# Reading a nanobody interface, one mutation at a time

The target is a transcriptional regulator of the MntR family from Lachnospiraceae. Each chain is numbered sequentially from its first residue.

Target: MDPARGPEFRRSGKKRMRRRRQKRKAGKRTAERKRGWEMKAYETHESEENYLESILMLSIDHRNVRAIDIANMLGFSKPSVSVALKRLREEGKVEVDERGFLSLTETGLKIAQSTYEKHLVLTDVLVALGVNAYTASQDACRIEHVLSPESFSKIKEYYHAHCKVEPKV

Starting nanobody, the first template: QVQLVESGGGLVQAGGSLRLSCAASGFDLRLLSVYWYRQAPGKEREWVAAIIGIDDDTEYADSVKGRFTISRDNAKNTVYLQMNSLKPEDTAVYYCYVFTPNGYWGQGTQVTVSA

Predicted complex (target, then binder):
């Protein structure tokens, strides 16, 4: 099970009520419009971290990473991935070489590493609390993008003190 | 394939120093967080230190803060744990751990600190 695919699971059906919430109809009052811009900003920020994290995860085994690999991993359309990668390149977080292979800049890698650590720690903590692994991974995916550094630091303290990490043989 | 090899353990008198190494093959340690853990006889494994990200952000357990320093040499794909002012309670097998969903451990290196 791939933790990085959390926000899009079976989204075509009823799986992604959060996506429908983010696309709420514009017929509501001005207050809902303000919430709309906040939801959009949150969605954009979260999407950037998901892309950067995905590039890191695919790179762990020294794999050559292409835009199609990101699209397949995240379940996003090719045009959406292309737009996101263009923005990430303009922001100096991703590079694309002449063969189309993606790499993270120092800035992009820093963000990806932080997001990935949060994902792994949060998943393990939730499992230790009795949440099944699939649900824990999905929830970690949602939480990892919104935690403050202070809150995550405290969660890591709990993780180190209470979550057993057993060696493989 | 993937391999982590710890080295640098041994017997040292209290107040002494040791430098542990964790050398990796099959991984690029720069991409990943690397943790040190230790396990004393009859005790549960405990976290000691971590090096996170390309800027060498570091974190330490309270029991070793100010005495231990974790560092990384990307050219050698190796993470180090410099242990100064060692105490008998630092006696343990020390393990490096690469923080991934699969989790990769080395075999450990024994550190013994005599009074």
């Amino acid at each position: 099970m791939d933790p990085a695919r959390g926000p899009e699971f079976r989204r075509s059906g009823k799986k992604r009520m959060r996506r429908r919430r983010q696309k709420r109809k514009a017929g509501k009052r001005t207050a809902e419009r303000k919430r709309g811009w906040e939801m959009k900003a949150y969605e954009t920020h979260e999407s950037e971290e998901n892309y950067l994290e995905s590039i890191l995860m695919l790179s762990i085994d020294h794999r050559n990473v292409r835009a199609i690999d990101i699209a397949n991993m995240l379940g996003f359309s090719k045009p959406s991935v292309s737009v996101a990668l263009k923005r990430l390149r303009e922001e100096g977080k991703v590079e694309v070489d002449e063969r189309g292979f993606l790499s993270l800049t120092e800035t992009g890698l820093k963000i990806a590493q932080s997001t990935y650590e949060k994902h792994l720690v949060l998943t393990d903590v939730l499992v230790a609390l009795g949440v099944n692994a699939y649900t824990a991974s999905q929830d970690a995916c949602r939480i990892e993008h919104v935690l403050s550094p202070e809150s995550f630091s405290k969660i890591k303290e709990y993780y180190h003190a209470h979550c057993k990490v057993e060696p493989k043989v | 394939q993937v391999q982590l090899v710890e080295s640098g353990g041994g017997l040292v008198q209290a107040g002494g120093s040791l430098r542990l190494s964790c050398a990796a093959s099959g991984f690029d340690l720069r991409l990943l967080s690397v943790y040190w853990y230790r396990q004393a006889p009859g005790k549960e494994r405990e976290w000691v230190a971590a090096i996170i990200g390309i800027d060498d952000d570091t974190e330490y357990a309270d029991s070793v803060k100010g005495r231990f320093t974790i560092s990384r040499d990307n050219a050698k794909n190796t993470v180090y744990l410099q242990m100064n002012s060692l105490k008998p309670e630092d006696t343990a097998v020390y393990y490096c751990y690469v923080f991934t969903p699969n989790g990769y451990w080395g075999q450990g290196t024994q550190v013994t600190v005599s009074a």

Nobody has measured binding here: the structures and the effects described below both come from a structure prediction model.

## F99Y

Problem: Phe99, in the binder's CDR3, packs against the target's Glu117, Leu120, Val121 and Tyr159. The candidate replaces it with tyrosine. Does F99Y reduce the binder's affinity for the target?

Solution: Yes, predicted affinity decreases, and the template stays as it is. The model no longer places the binder with confidence, so Tyr99 has no contacts to read. Tyrosine is phenylalanine plus a hydroxyl, and the extra size may be hard to fit among these neighbours.

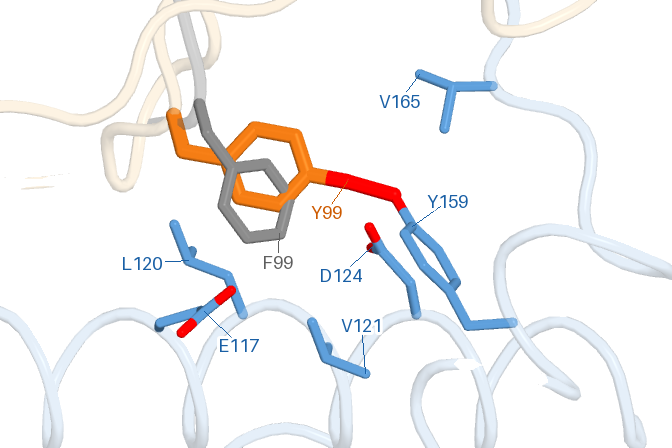
Close-up of F99Y, with the old side chain in gray, the new one in orange, and target residues including Leu120, Val121 and Tyr159 in blue. The close-ups each come from a single predicted structure, whose polar contacts are dashed; the description keeps to bonds found in a majority of the models.

## I54R, E59Y and Y97M

Problem: In CDR2, Ile54 packs on the target's Glu106 and Leu109, with a backbone hydrogen bond to Gln113, while Glu59 forms a salt bridge with Lys156 despite lying near the like-charged Glu117. In CDR3, Tyr97 packs on Val165. All three change at once. I'm deciding whether to order this variant. Does it bind the target better or worse than the template?

Solution: Worse; predicted binding drops far, and the template is kept. No reliable placement emerges for any of the new residues. E59Y removes the negative charge that pairs with Lys156, which probably hurts, but the three mutations can't be told apart.

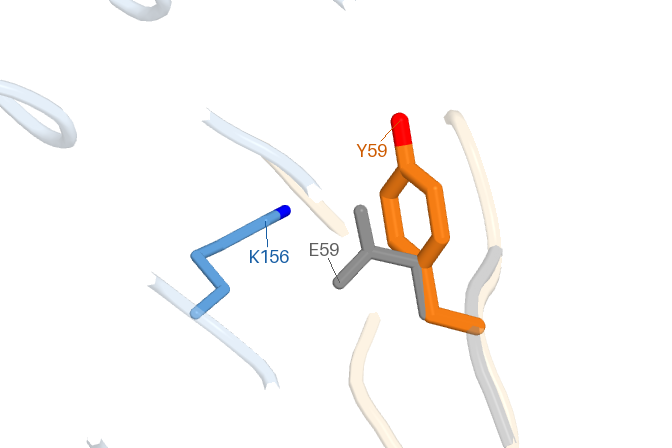
Close-up of E59Y, laid onto the earlier design's pose, with the target's Lys156.

## D28Q and G53S

Problem: Asp28 in CDR1 only grazes the target's His62, and Gly53 in CDR2 only grazes Gln113. The candidate swaps in glutamine and serine. If we make D28Q and G53S, do we lose affinity?

Solution: No, predicted affinity is kept at about the same level, and the template does not change. Gln28 makes no lasting contact, and Ser53 still just brushes Gln113. With so little touching the target before or after, a small effect is unsurprising.

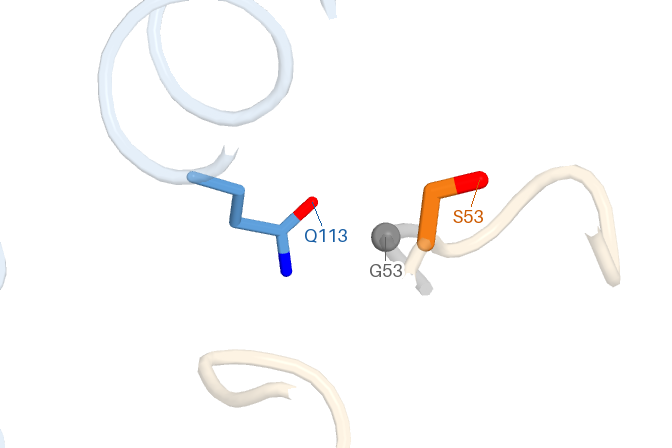
Close-up of G53S beside the target's Gln113.

## L32V and D55E

Problem: Leu32 in CDR1 packs on the target's Ile60. Asp55 in CDR2 packs on Lys110 and forms a salt bridge with it. Choose one label for L32V plus D55E: beneficial, detrimental, or neutral.

Solution: Neutral, by prediction; the template remains. Val32 still packs on Ile60, and Glu55 still pairs with Lys110, although Phe99 loses its contact with Glu117. Both mutations keep the character of the original side chain, greasy in one case and negative in the other, which likely explains the match.

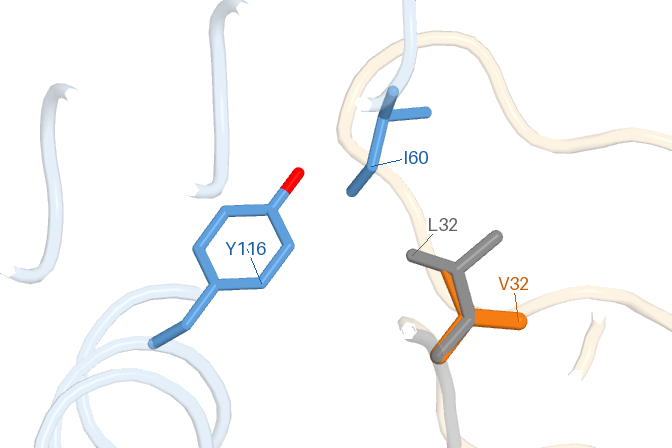
Close-up of L32V, with the target's Ile60 and Tyr116.

## L32V and P101I

Problem: L32V returns, now beside a CDR3 mutation. Leu32 packs on the target's Ile60, and Pro101 packs on Tyr116 and Leu120. Does this pair compromise recognition of the target?

Solution: No, predicted recognition improves by a large margin, and both mutations enter the template. Ile101 keeps its packing on Leu120 and gains a backbone hydrogen bond to Tyr116. Nearby, Leu31 now packs on Ile60 and Thr100 on Tyr116, while Phe99 loses Glu117. Since L32V made little difference alongside D55E, P101I probably matters more, though it is never tested alone.

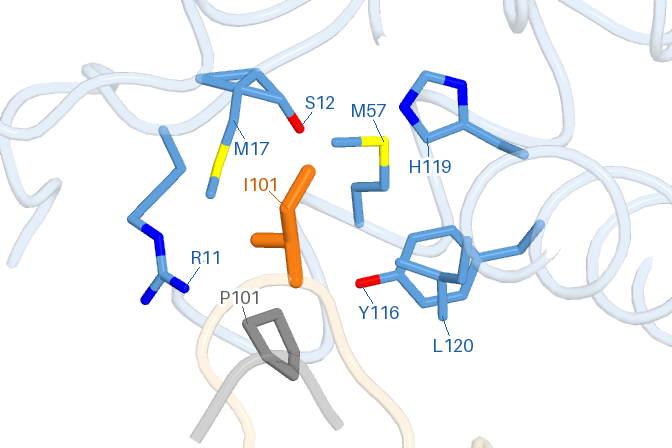
Close-up of P101I, with target residues including Met57, Tyr116 and Leu120.

## S33D

Problem: Ser33 in CDR1 has no steady contact with the target. The candidate puts a negative charge there. Does S33D reduce the binder's affinity for the target?

Solution: No, predicted affinity seems steady, and the template stands. Asp33 lies near Glu117, also negative, and Asp55 loses its packing on Lys110. Two like charges should repel, but any cost appears too small to show.

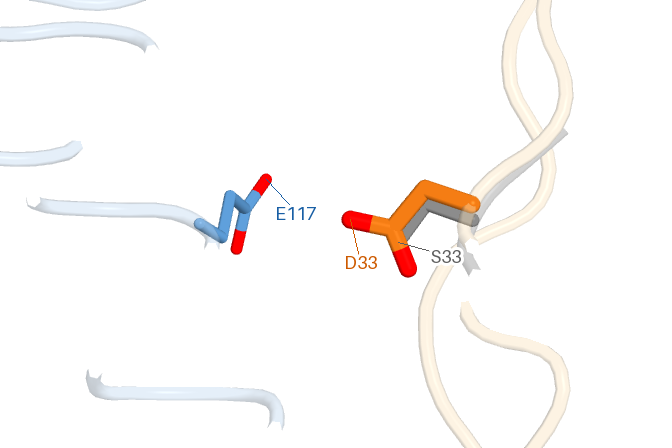
Close-up of S33D near the target's Glu117.

## Y97M and T100Y

Problem: Both residues are in CDR3. Tyr97 packs on the target's Val165, and Thr100 packs on Ile60 and Tyr116. I'm deciding whether to order the variant with Met97 and Tyr100. Is it better or worse than the template?

Solution: Worse; predicted binding drops far, and the template is unchanged. The model finds no dependable placement. Met97 lacks tyrosine's aromatic ring and Tyr100 is much bulkier than threonine; either could be responsible.

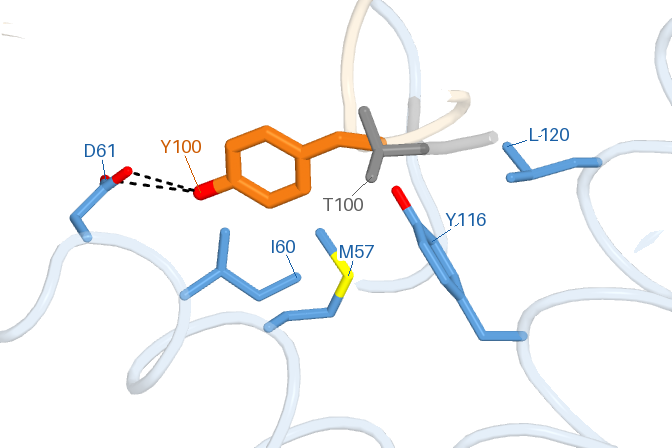
Close-up of T100Y, with target residues including Ile60, Tyr116 and Leu120.

## R30D, V32I and T100V

Problem: In CDR1, Arg30 makes a backbone hydrogen bond to the target's Gln113, and Val32 packs on Ile60. In CDR3, Thr100 packs on Ile60 and Tyr116. If we make all three mutations, do we lose affinity?

Solution: Yes, predicted affinity falls far, and the template holds. Again the binder has no trustworthy placement. V32I and T100V are modest changes, while R30D reverses a charge, but the contacts don't show which mutation does the damage.

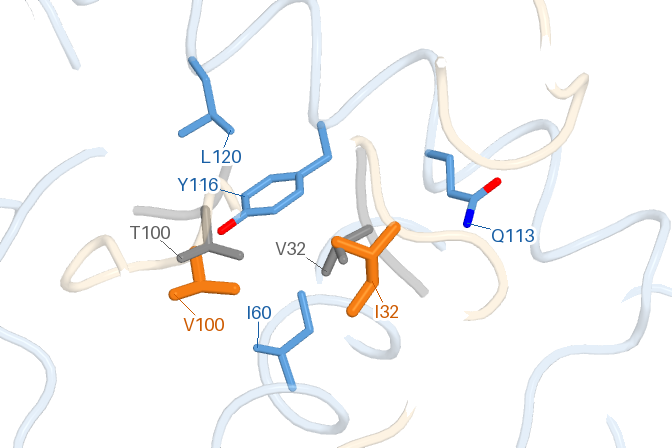
Close-up of V32I and T100V, laid onto the earlier design's pose, with target residues including Ile60 and Tyr116.

## R30Y, V32F and S33D

Problem: Three neighbours in CDR1 change together. Arg30 has its backbone hydrogen bond to the target's Gln113, Val32 packs on Ile60, and Ser33 touches nothing steadily. Choose one label for the trio: beneficial, detrimental, or neutral.

Solution: Beneficial, by prediction, and all three join the template. Tyr30 keeps the backbone bond and adds packing on Leu109. Phe32 reaches Leu56, Ile60 and Tyr116. Ile101 gains packing on Tyr116 and Tyr104 on Ile60, while Leu31, Ile54 and Asp55 each lose a contact. Asp33 again sits near Glu117. As S33D alone was neutral, the larger aromatic side chains at 30 and 32 are the likelier source of the gain, in unknown shares.

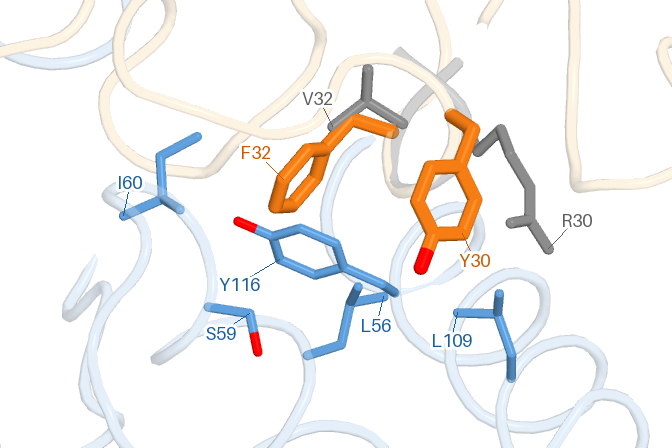
Close-up of R30Y and V32F, with target residues including Leu56, Ile60, Leu109 and Tyr116.

## F27L and D33E

Problem: Phe27 in CDR1 packs on the target's Ile60, and Asp33 lies near the like-charged Glu117. Does changing them to leucine and glutamate compromise recognition of the target?

Solution: Yes, predicted recognition is worse, and the template is retained. Leu27 trades the Ile60 packing for a backbone hydrogen bond to His62, and Glu33 now presses on Glu117. Ile54 regains Glu106, but Ile101 loses Tyr116. Losing the aromatic ring on Ile60 may contribute, as may the crowded like charges; the pair leaves this open.

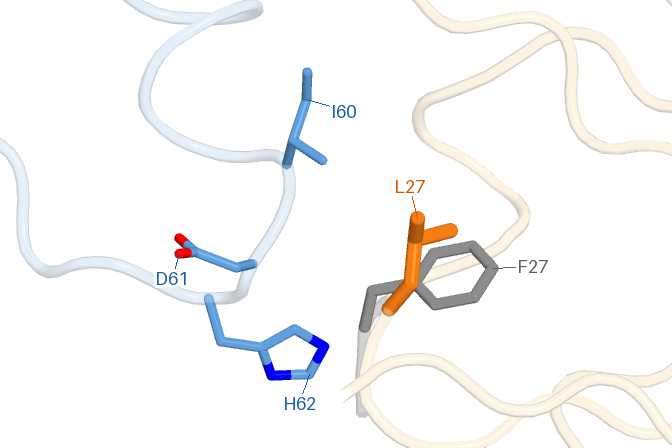
Close-up of F27L, with the target's Ile60, Asp61 and His62.

## Y35L and F99I

Problem: Tyr35 in CDR1 packs on the target's His160, and Phe99 in CDR3 packs on Leu120, Val121 and Tyr159. Does replacing both with aliphatic residues reduce the binder's affinity for the target?

Solution: Yes, predicted affinity decreases greatly, and the template stays put. The binder's placement is no longer credible to the model. Two aromatic rings vanish from one region, a plausible cause, though neither loss is tested separately.

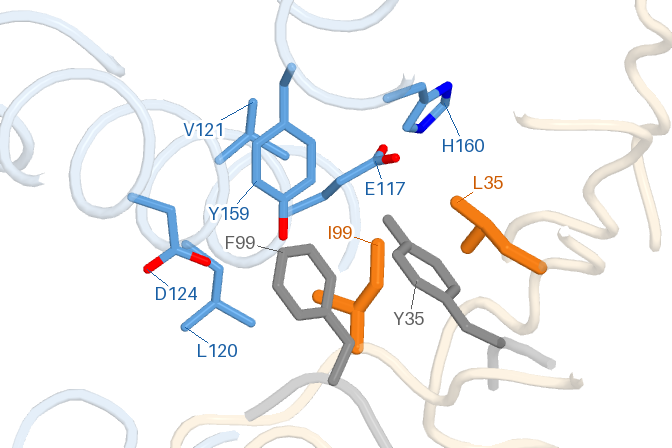
Close-up of Y35L and F99I, with target residues including Leu120, Tyr159 and His160.

## F27Y, L31A and E59D

Problem: Phe27 packs on the target's Ile60. Leu31, also in CDR1, packs on Leu56 and Leu109 and has a backbone hydrogen bond to Gln113. Glu59 in CDR2 pairs with Lys156, close to Glu117. I'm deciding whether to order the variant that changes all three. Is it better or worse than the template?

Solution: Worse; predicted binding drops far, and the template survives. There is no settled placement to inspect. L31A removes much of a greasy side chain, a likely loss, but the other two mutations may share the blame.

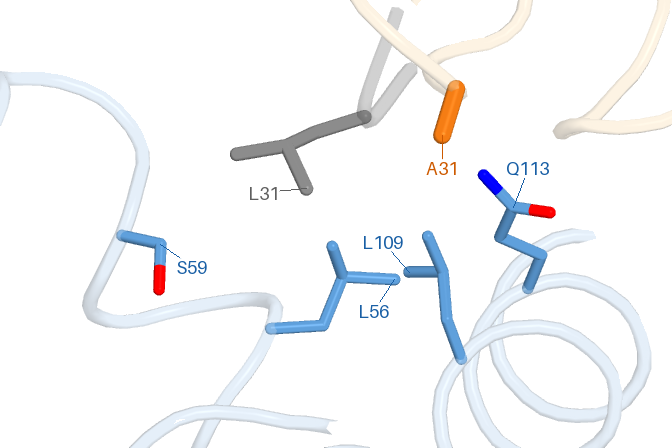
Close-up of L31A, laid onto the earlier design's pose, with the target's Leu56, Ser59, Leu109 and Gln113.

## L31P, Y97W and F99Y

Problem: Leu31 packs on the target's Leu56 and Leu109 and bonds to Gln113 through its backbone. Tyr97 packs on Val165, and Phe99 on Leu120, Val121 and Tyr159. If we make these three mutations, do we lose affinity?

Solution: Yes, predicted affinity falls far, and the template continues. The binder shifts on the target. Pro31 loses Leu56 and the backbone bond. Trp97 packs on Val165 and Pro167, and Tyr99 gains hydrogen bonds to Asp124 and the backbone of Leu120 but leaves Val121 and Tyr159. The new contacts evidently don't compensate, and no single mutation can be blamed.

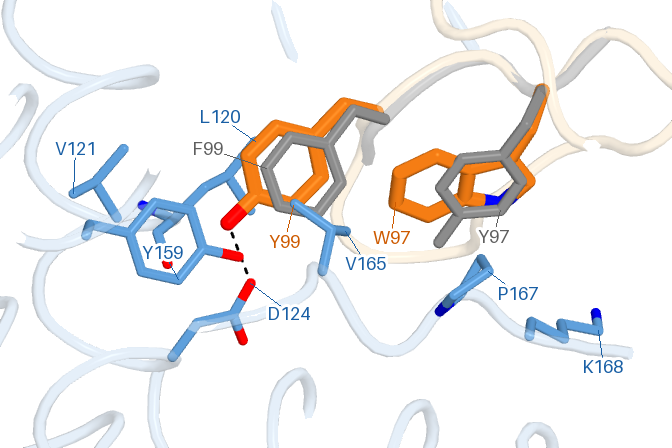
Close-up of Y97W and F99Y, the old binder laid onto the new pose, with target residues including Leu120, Asp124 and Val165.

## F99H

Problem: Phe99 still packs on the target's Leu120, Val121 and Tyr159. This candidate gives it a smaller, more polar ring. Choose one label for F99H: beneficial, detrimental, or neutral.

Solution: Beneficial, by prediction, and His99 enters the template. It keeps Leu120 and Tyr159, gives up Val121, and adds a hydrogen bond to Tyr159. A compact ring that can both pack and hydrogen-bond probably suits this mixed surface.

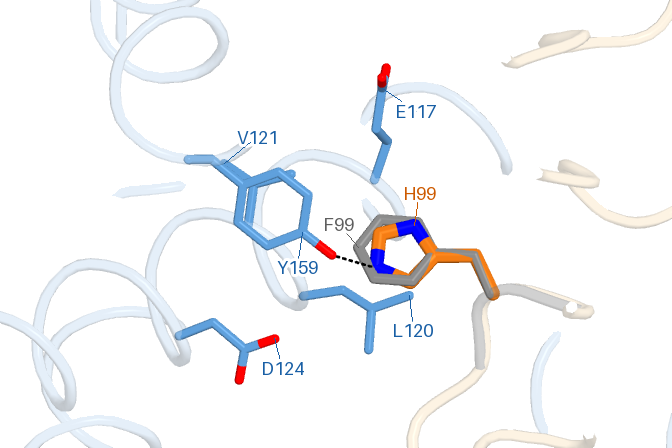
Close-up of F99H, with target residues including Leu120, Val121 and Tyr159.

## D28V and H99Y

Problem: Asp28 in CDR1 now forms a salt bridge with the target's Arg63. His99 packs on Leu120 and Tyr159 and hydrogen-bonds to Tyr159. Does changing them to valine and tyrosine compromise recognition of the target?

Solution: Yes, predicted recognition is badly compromised, and the template is final. The binder adopts a different pose: Val28 makes a backbone hydrogen bond to Gln113, and Tyr99 meets Arg10 and His62 instead. Valine cannot replace the charge pairing with Arg63, and tyrosine is bulkier than histidine; the two effects are not separated.

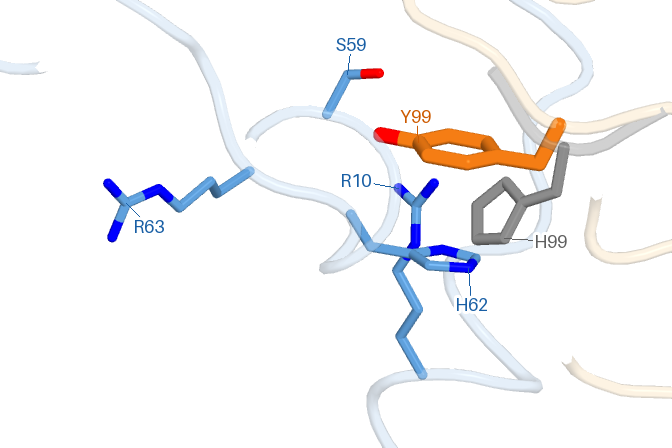
Close-up of H99Y, the old binder laid onto the new pose, with the target's Arg10, Ser59, His62 and Arg63.

## The best design and what this target wants

The best design carries R30Y, L32F, S33D, F99H and P101I relative to the start, and is predicted to bind far better.

Final nanobody: QVQLVESGGGLVQAGGSLRLSCAASGFDLYLFDVYWYRQAPGKEREWVAAIIGIDDDTEYADSVKGRFTISRDNAKNTVYLQMNSLKPEDTAVYYCYVHTINGYWGQGTQVTVSA

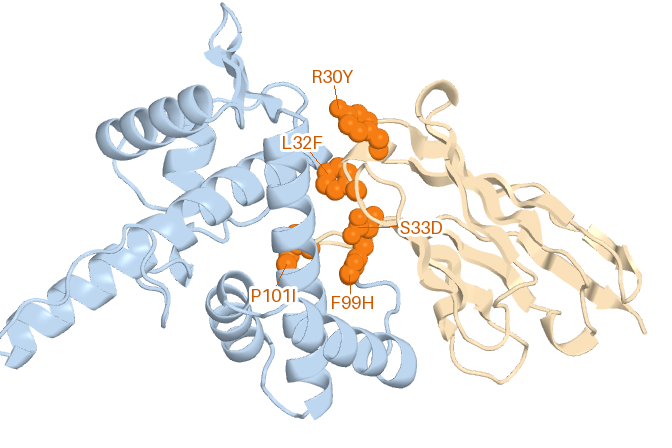
The whole final complex, with the target in pale blue, the binder in pale orange, and the side chains that differ from the start as orange spheres.

The predictions favor greasy and aromatic side chains in CDR1 against the target's Leu56, Ile60, Leu109 and Tyr116: phenylalanine at 27 and 32, leucine at 31, tyrosine at 30. Position 99 wants a compact aromatic ring, with histidine ahead of phenylalanine. Tyrosine there is worse alone and fares badly in both combinations; isoleucine fails too, but only alongside Y35L. Isoleucine suits position 101, against Leu120 and Tyr116.

Tyr97 is best left alone, since every candidate that changes it does far worse, though always with other mutations. Charge should match charge: an acid at 55 for Lys110, Glu59 for Lys156, and Glu44, never varied, for Lys164. Asp28 gains a partner in Arg63 only in later templates, so its early tolerance of glutamine may not last. Asp33 is tolerated beside Glu117 rather than clearly useful. What to avoid, as far as these predictions go, is extra bulk at 99, lost greasy contact in CDR1, and several changes at once to residues that already pack well.